The surface this antibody covers combines exposed hydrophobic side chains on the target's strands, a few glutamates, the edge of a helix and a glycine-rich C-terminal tail. The target is an Anoxybacillus sulfur transfer protein involved in thiamine biosynthesis.

Target sequence: MRCIINGEMIDLPAHIRTVAQLLHHFHIHEKIAIVEINMEIIPKAHYGHKQIADGDRIEIVHFVGGG

Starting Fv: VH: QVQLKESGPGLVAPSQSLSITCTVSGFSSDVRYVNWIRQPPGKGLEWLGMIVTVRIKLYNSALKSRLSITKDNSKSQVFLKMNSLQTDDTARYYCARVHSKLLPPYYFKYWGQGTLVTVSA VL: DIQMTQTTSSLSASLGDRVTISCRASHDISNGVNWYQQKPDGTLKLLIYYTSKLASGVPSRFSGSGSGTDYSLTISNLEQEDVATYFCQQSYFENITFGGGTKLEIK

Folding the sequences together gives this model.
């Protein structure tokens, strides 16, 4: 699966299917990340079941220390 | 070549609102990660906020109730609005753009020259 | 919020000197420090990002170092054009914050 993430084309392993799995793949804690997919902000409560599709345009905003 | 330029009112009365425009040129279509920073005369730099996309915006928590950052991608413009101005809001206001990367830290690679805003009766 | 402290607000040095500007974070920021130069006319320029990485077009006499809470900017072989105010900045924690600045003058 290939997505555009923060403006870059990135190939993702086949097991990455949800927003939660995507964030864990990049070692990003869910509670400190803001995710937008195809012009829609994804509520944090949906990260566990929101599917990622080939060609998705994703923006991840993340601060290591959190808020 | 990426360039940023601020355009503001110069002089504003207390209790009024400030509106400043940052025009971005030399970048492709979607203007992302534009930040506003201000500097009162003789003082340091204060981050005001960042607009990442039309929908993702972050604000300095101390000023959040007075701030609004918006953008118009078709014009490559980012707008800062600040309400309830006081004389201590007098500052040079800069826009700056982060090089967009997946991982932090965010660093301001491109800066405008800044525009002075004076709040005086 | 993370405080970034530059305890030296003003520094005077001679041409050719090596100067070090210090910056301390109130919390471990895991090398998430950037350094900026502000010329007397108010223009700002990125010098160093991620503690030690030199920005494009910046002379190699500028360097950065540090870890944890303690970071520094070093200018080797000081030149007249280096008269400026230098700011550290963190963005690993929300509410991006800057140090108070260190003004460098040539005596």
């Amino acid at each position: 699966m290939r997505c555009i993430i923060n403006g870059e084309m990135i190939d993702l392993p086949a097991h990455i299917r949800t927003v939660a799995q995507l964030l864990h793949h990049f070692h990003i804690h869910e509670k400190i990340a803001i995710v937008e997919i195809n012009m829609e902000i994804i509520p944090k409560a949906h990260y566990g079941h929101k599917q990622i599709a080939d060609g998705d345009r994703i923006e991840i905003v993340h601060f290591v220390g959190g808020g | 070549q990426v360039q940023l330029k601020e355009s503001g009112p110069g002089l504003v009365a207390p209790s009024q609102s400030l509106s400043i425009t940052c025009t971005v040129s030399g970048f492709s279509s979607d203007v992302r990660y534009v930040n506003w920073i201000r500097q009162p005369p003789g003082k340091g730099l204060e981050w005001l906020g960042m607009i990442v996309t039309v929908r993702i915006k972050l604000y300095n928590s101390a000023l959040k109730s007075r701030l609004s950052i918006t953008k118009d991608n078709s014009k490559s413009q980012v707008f800062l609005k600040m309400n309830s101005l006081q004389t201590d809001d007098t500052a040079r206001y800069y826009c700056a753009r982060v090089h967009s990367k997946l991982l932090p830290p965010y660093y301001f690679k491109y800066w405008g020259q800044g525009t002075l805003v004076t709040v005086s009766a | 919020d993370i405080q970034m402290t530059q305890t030296t607000s003003s520094l005077s040095a001679s041409l050719g000197d090596r100067v070090t500007i210090s910056c301390r974070a109130s919390h471990d920021i895991s090398n998430g420090v950037n350094w900026y130069q502000q010329k007397p006319d108010g223009t700002l320029k990125l010098l160093i990002y991620y503690t030690s990485k030199l920005a494009s077009g910046v002379p190699s006499r500028f360097s950065g170092s540090g870890s944890g809470t303690d970071y520094s900017l070093t200018i080797s072989n000081l030149e007249q054009e280096d008269v400026a105010t230098y700011f550290c900045q963190q963005s690993y924690f929300e509410n991006i914050t800057f140090g108070g600045g260190t003004k460098l003058e040539i005596k």

The structures are models, and every verdict on binding is calculated from them, not measured. H: and L: mark the antibody's heavy and light chains, each numbered sequentially, and unprefixed residues belong to the target. Each mutant is built on the best design so far and compared with it.

The first mutant has alanine in place of H:Val54, a CDR-H2 residue with no steady target contact. Predicted binding stays about the same, so the edit is not kept. Alanine makes no contact either, which suggests this side chain matters little, although elsewhere H:Leu102 now touches Asn6.

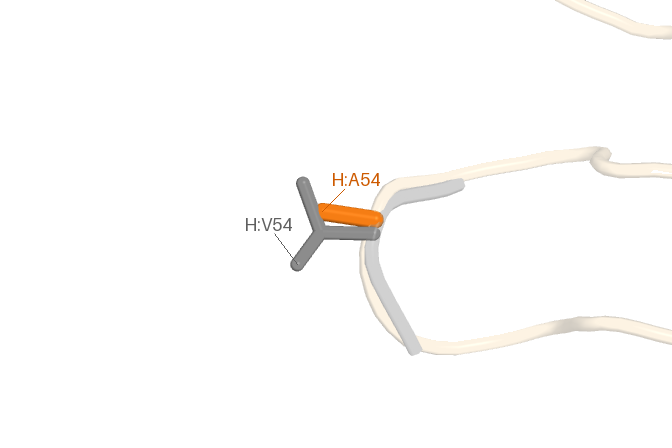
Alanine in place of H:Val54, with no target residue near enough to draw; close-ups show old side chains in gray, new ones in orange and the target in blue. These views use one predicted model apiece and draw its polar contacts as dashes; the description keeps to bonds found in a majority of the models.

Next comes lysine in place of L:Ser91, which sits in CDR-L3 and just grazes Phe63. This is predicted to diminish binding sharply and is dropped. No reliable bound arrangement emerges, so there are no new contacts to inspect. A long, charged side chain plausibly fits badly where a small one sat beside an aromatic ring.

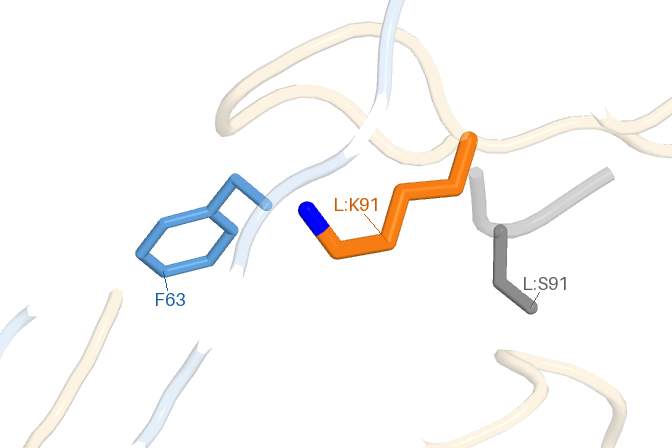
Lysine in place of L:Ser91, shown with Phe63.

Another mutant combines tryptophan in place of H:Ile56 with threonine in place of H:Tyr106. The isoleucine, in CDR-H2, rests against Ile34, Ile41 and Val61. The tyrosine, in CDR-H3, lies against Phe63 and hydrogen bonds to the His62 backbone. The pair is predicted to diminish binding severely, and the complex cannot be modelled with confidence. Tryptophan may overfill the hydrophobic patch, and threonine may be too short to replace tyrosine, but the effects cannot be separated. Neither edit stays.

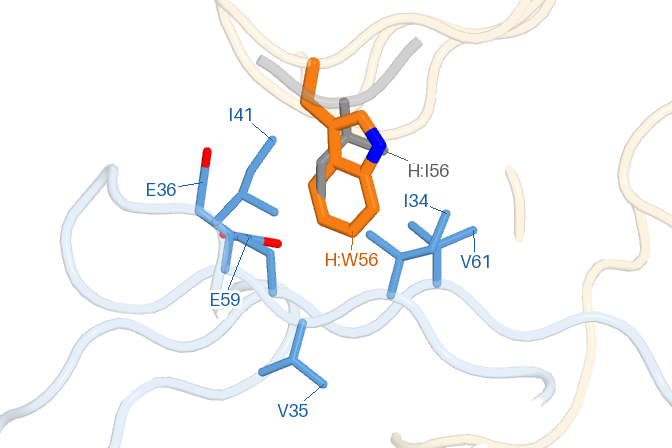
Tryptophan in place of H:Ile56, shown with Ile34, Val35, Glu36, Ile41, Glu59 and Val61.

Two CDR-H3 edits follow: valine in place of H:Leu102, which contacts Phe26 and Ile60, and methionine in place of H:Tyr106, the partner of His62 and Phe63. Together they are predicted to diminish binding, and both are discarded. Valine only brushes Asn6 and Glu8, while methionine keeps the Phe63 contact without the hydrogen bond. H:Met50 picks up Phe63 and H:Leu103 picks up Phe26, but L:Tyr92 loses its backbone bond to Gly65. Shorter hydrophobic reach, lost hydrogen bonds or both could be responsible.

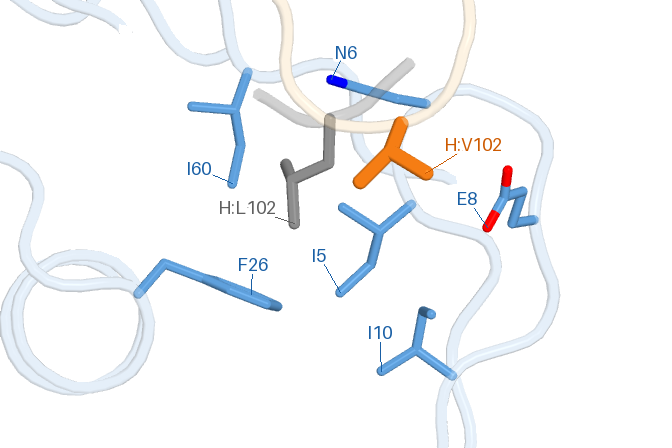
Valine in place of H:Leu102, shown with Ile5, Asn6, Glu8, Ile10, Phe26 and Ile60.

Back at the edge of Phe63, the next edit is phenylalanine in place of L:Ser91. The calculation has it diminishing binding, so serine stays. The ring makes only glancing contact with Phe63 and Val64, and neighboring L:Tyr92 loses its backbone hydrogen bond to Val64. Since lysine also fares poorly, the likely problem is bulk that disturbs the pairing between CDR-L3 and the tail.

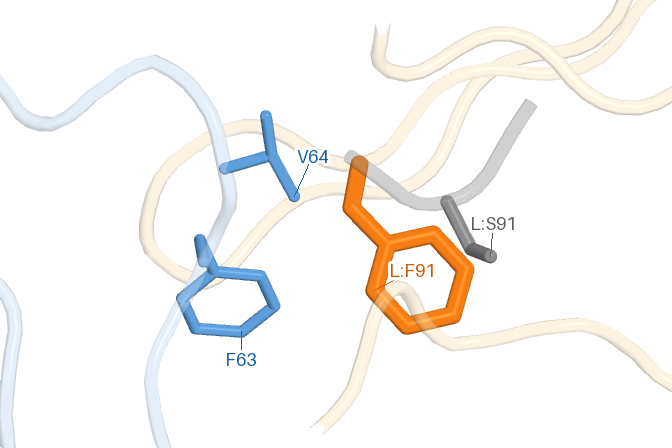
Phenylalanine in place of L:Ser91, shown with Phe63 and Val64.

Arginine in place of H:His99 changes a CDR-H3 residue with no consistent target contact. Modelled binding is essentially unchanged, and the edit is set aside. Arginine finds no partner either, though H:Arg55 gains a salt bridge to Glu36. Extra positive charge seems to offer little unless it reaches an acidic group.

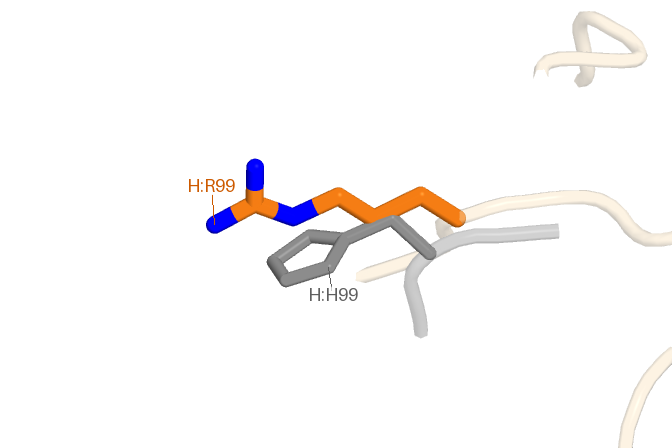
Arginine in place of H:His99, with no target residue within drawing range.

The next mutant carries asparagine in place of H:Tyr33 and tyrosine in place of H:Val52. The original tyrosine, in CDR-H1, leans on Glu59 and hydrogen bonds to it, while the valine, in CDR-H2, touches Glu59 and Val61. The combination is predicted to diminish binding greatly and is rejected. With no trustworthy pose, I can only suggest that shrinking one side chain and enlarging the other spoils the fit against this strand.

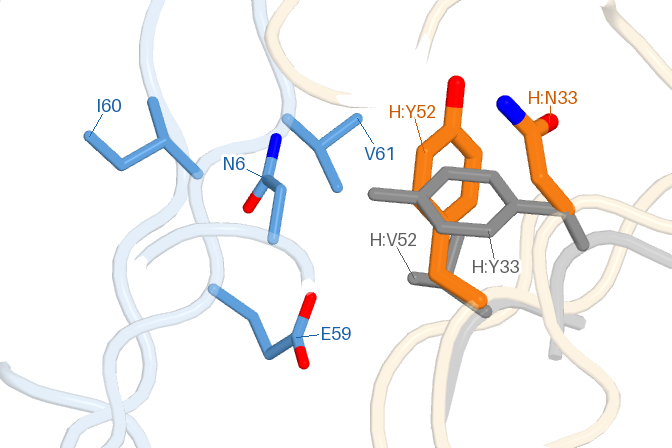
Tyrosine in place of H:Val52 and asparagine in place of H:Tyr33, shown with Asn6, Glu59, Ile60 and Val61.

Asparagine in place of H:Tyr33, the Glu59 partner, also appears alongside serine in place of H:Lys101, a CDR-H3 residue that forms a salt bridge with Glu8. This pair is expected to diminish binding and is not carried forward. Asparagine has no steady contact, and serine offers a backbone hydrogen bond to Asn6 instead of the bridge. H:Val52 loses Glu59, H:Leu102 trades Ile60 for Ile5, and L:Tyr92 loses its bond to Gly65. H:Arg55 bridges to Glu36, but H:Arg32 approaches the like-charged Arg57. Losing the aromatic ring is a plausible cause, though this mutant does not isolate it.

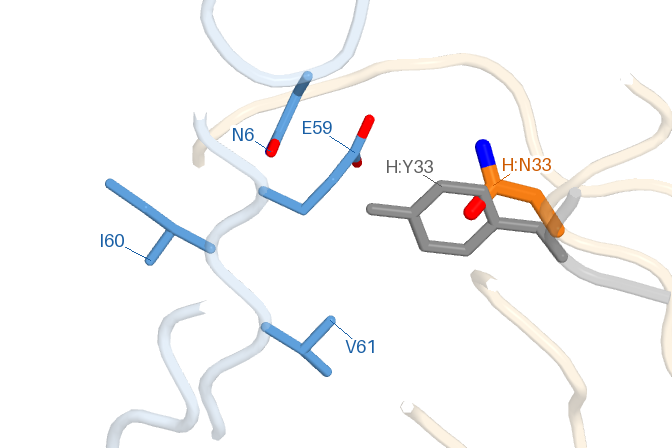
Asparagine in place of H:Tyr33, shown with Asn6, Glu59, Ile60 and Val61.

Now consider glycine in place of H:Pro104, whose ring sits against His62 and Val64 in the CDR-H3 loop. This edit is predicted to boost binding, and the mutant becomes the best design so far. Glycine makes no steady contact, so the contacts do not explain the gain. Freeing the backbone from proline's constraint may let the loop settle more comfortably.

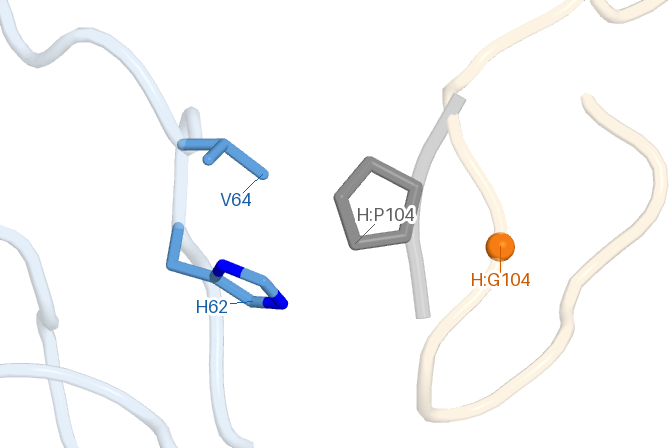
Glycine in place of H:Pro104, shown with His62 and Val64.

On that background come valine in place of H:Thr53 and tyrosine in place of L:Ser91. The CDR-H2 threonine hydrogen bonds to Glu36 and touches both it and Glu59, while the serine lies at the edge of Phe63. The edits are predicted to diminish binding drastically, leaving no dependable model of the complex, and both are dropped. Valine lacks the hydroxyl that suits a glutamate, and tyrosine again adds bulk at the light-chain site. Either could account for the loss.

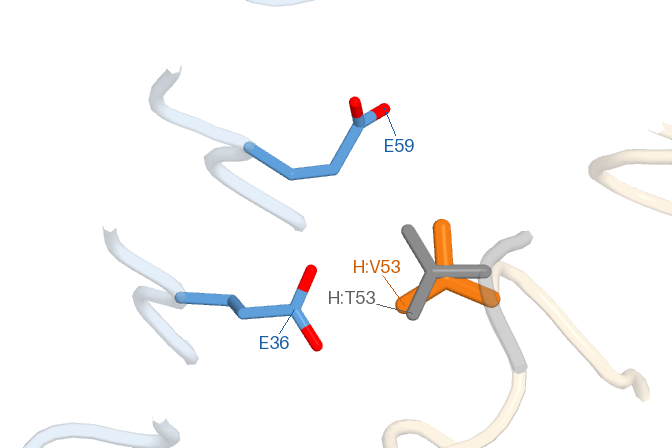
Valine in place of H:Thr53, shown with Glu36 and Glu59.

A further mutant has tryptophan in place of H:Tyr33, which bonds to and rests on Glu59, plus alanine in place of the noncontacting H:Val54. The prediction is a boost in binding, and both edits join the best design so far. Tryptophan preserves the Glu59 hydrogen bond and reaches Val61, while alanine still touches nothing. H:Arg55 gains packing against Glu36 and H:Tyr106 against His62, though H:Val52 loses Glu59. Alanine alone made little difference earlier, so tryptophan probably supplies the gain, offering both a hydrogen bond donor and a broad hydrophobic face.

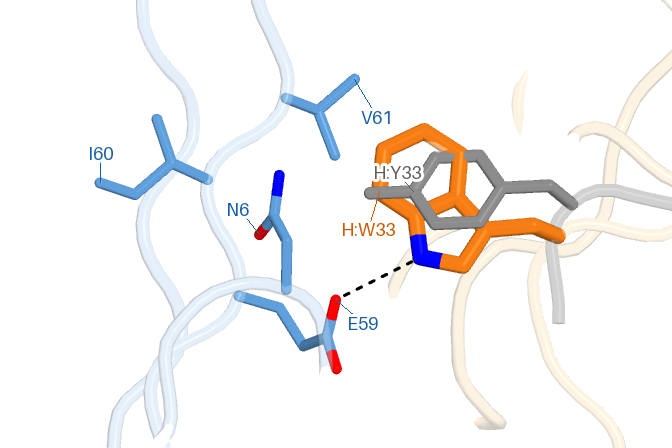
Tryptophan in place of H:Tyr33, shown with Asn6, Glu59, Ile60 and Val61.

Isoleucine in place of H:Leu102 is then paired with alanine in place of L:Glu94. By now the leucine contacts Ile5, Phe26, Ile28 and Ile60, and its backbone bonds to His62. The CDR-L3 glutamate touches Phe63 and pairs backbone to backbone with Gly66. Predicted binding holds about level, so neither edit is retained. Isoleucine keeps Ile5, Phe26 and the His62 bond, exchanging Ile28 and Ile60 for Asn6 and Ile10. Alanine keeps the glutamate's contacts and adds Gly67, suggesting that backbone matters more than charge here.

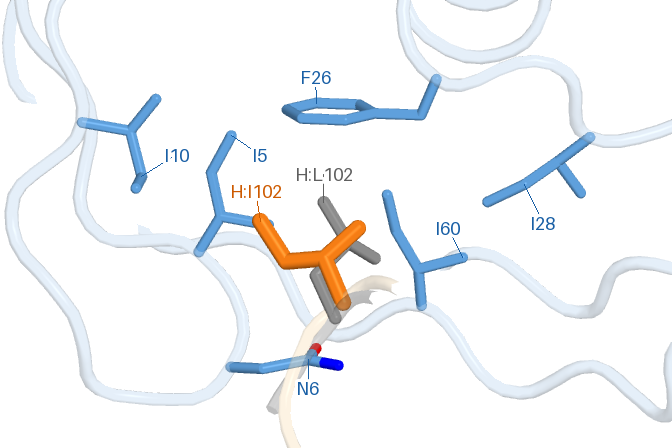
Isoleucine in place of H:Leu102, shown with Ile5, Asn6, Ile10, Phe26, Ile28 and Ile60.

The following mutant has threonine in place of H:Val98 in CDR-H3 and histidine in place of L:Gly32 in CDR-L1. Neither original residue steadily touches the target. The two are predicted to boost binding and are carried into the best design so far. Histidine lies against Val64, threonine remains out of contact, and H:Met50 gains Phe63. Covering Val64 with a ring is the most visible explanation, but an indirect contribution from threonine cannot be excluded.

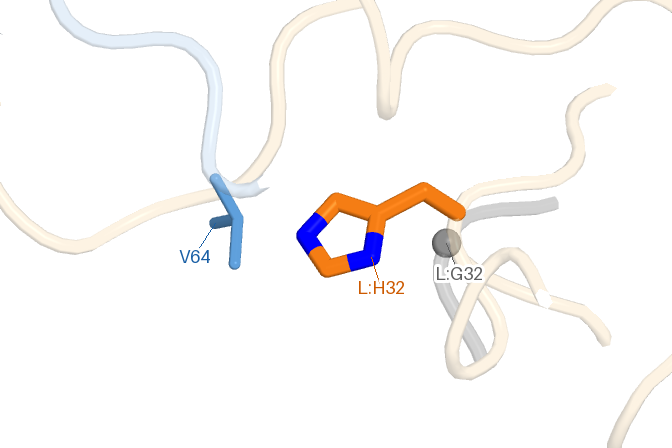
Histidine in place of L:Gly32, shown with Val64.

Isoleucine in place of H:Leu102 also appears alone, with the leucine now touching Ile5, Phe26 and Ile60 and bonding through its backbone to His62. Computed binding hardly moves, and leucine stays. Isoleucine swaps Ile60 for Asn6 and Ile10 and keeps the rest. This patch apparently accepts either shape of an equally sized hydrophobic side chain.

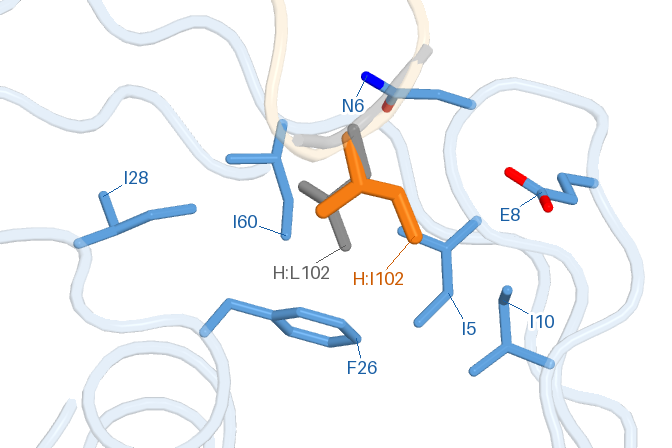
Isoleucine in place of H:Leu102, shown with Ile5, Asn6, Glu8, Ile10, Phe26, Ile28 and Ile60.

Another pairing is aspartate in place of H:Lys101, which touches and bridges to Glu8, with glutamine in place of L:Phe93, a CDR-L3 residue resting on Gly65. These are predicted to leave binding much as it was and are not adopted. Glutamine still touches Gly65, while aspartate has no steady contact. H:Leu102 shifts from Ile5 to Ile10, and H:Leu103 gains Ile5 and Asn6. H:Ser100 loses a backbone bond to Asn6, and H:Met50 loses Phe63. The salt bridge looks dispensable, perhaps because the loop repacks to compensate.

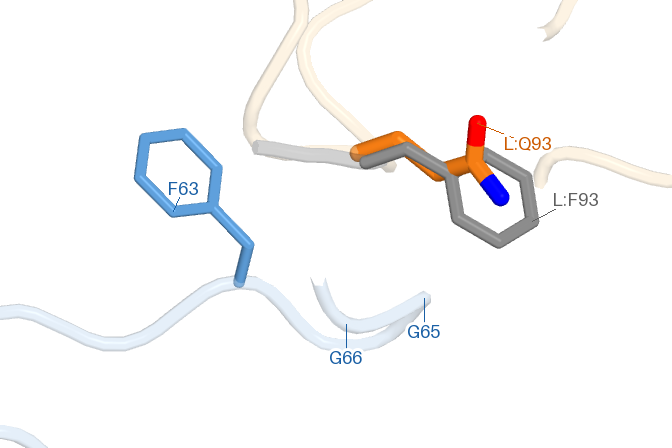
Glutamine in place of L:Phe93, shown with Phe63, Gly65 and Gly66.

The overall best design has tryptophan in place of H:Tyr33, alanine in place of H:Val54, threonine in place of H:Val98, glycine in place of H:Pro104 and histidine in place of L:Gly32. Its interface is modelled with confidence, and it is predicted to bind far better than the starting antibody.

Final Fv: VH: QVQLKESGPGLVAPSQSLSITCTVSGFSSDVRWVNWIRQPPGKGLEWLGMIVTARIKLYNSALKSRLSITKDNSKSQVFLKMNSLQTDDTARYYCARTHSKLLGPYYFKYWGQGTLVTVSA VL: DIQMTQTTSSLSASLGDRVTISCRASHDISNHVNWYQQKPDGTLKLLIYYTSKLASGVPSRFSGSGSGTDYSLTISNLEQEDVATYFCQQSYFENITFGGGTKLEIK

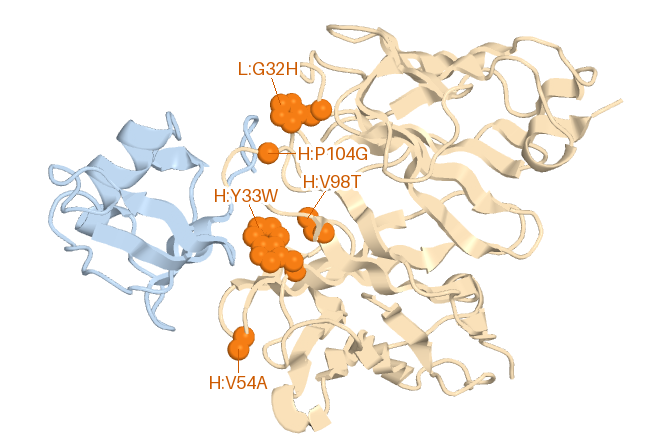
The final complex, with the target in pale blue, the antibody in pale orange and side chains that differ from the start as orange spheres.

For this target, the predictions favor hydrophobic cover with well-placed hydrogen bonds. Around Glu59 and Val61, that means a large aromatic donor such as H:Trp33, with compact H:Val52 nearby and H:Arg32 providing a salt bridge. Glu36 is met by H:Thr53 and H:Arg55, and the Ile34, Ile41 and Val61 patch by aliphatic H:Ile56. The Ile5 and Phe26 patch takes either leucine or isoleucine at H:102, and glycine is preferred to proline at H:104.

Along the tail, the favored models surround Phe63 with H:Met50, H:Leu58, H:Tyr106 and L:Ile96, cover Val64 with L:His32, and preserve backbone pairing through L:Tyr92 and L:Glu94. The side chains at H:101, L:93 and L:94 appear more forgiving. The clearest thing to avoid is a large residue at L:91. With less certainty, since these edits come only in pairs, the predictions also argue against shrinking H:33 or H:102, enlarging H:52 or H:56, and removing the hydrogen-bonding groups at H:53 or H:106.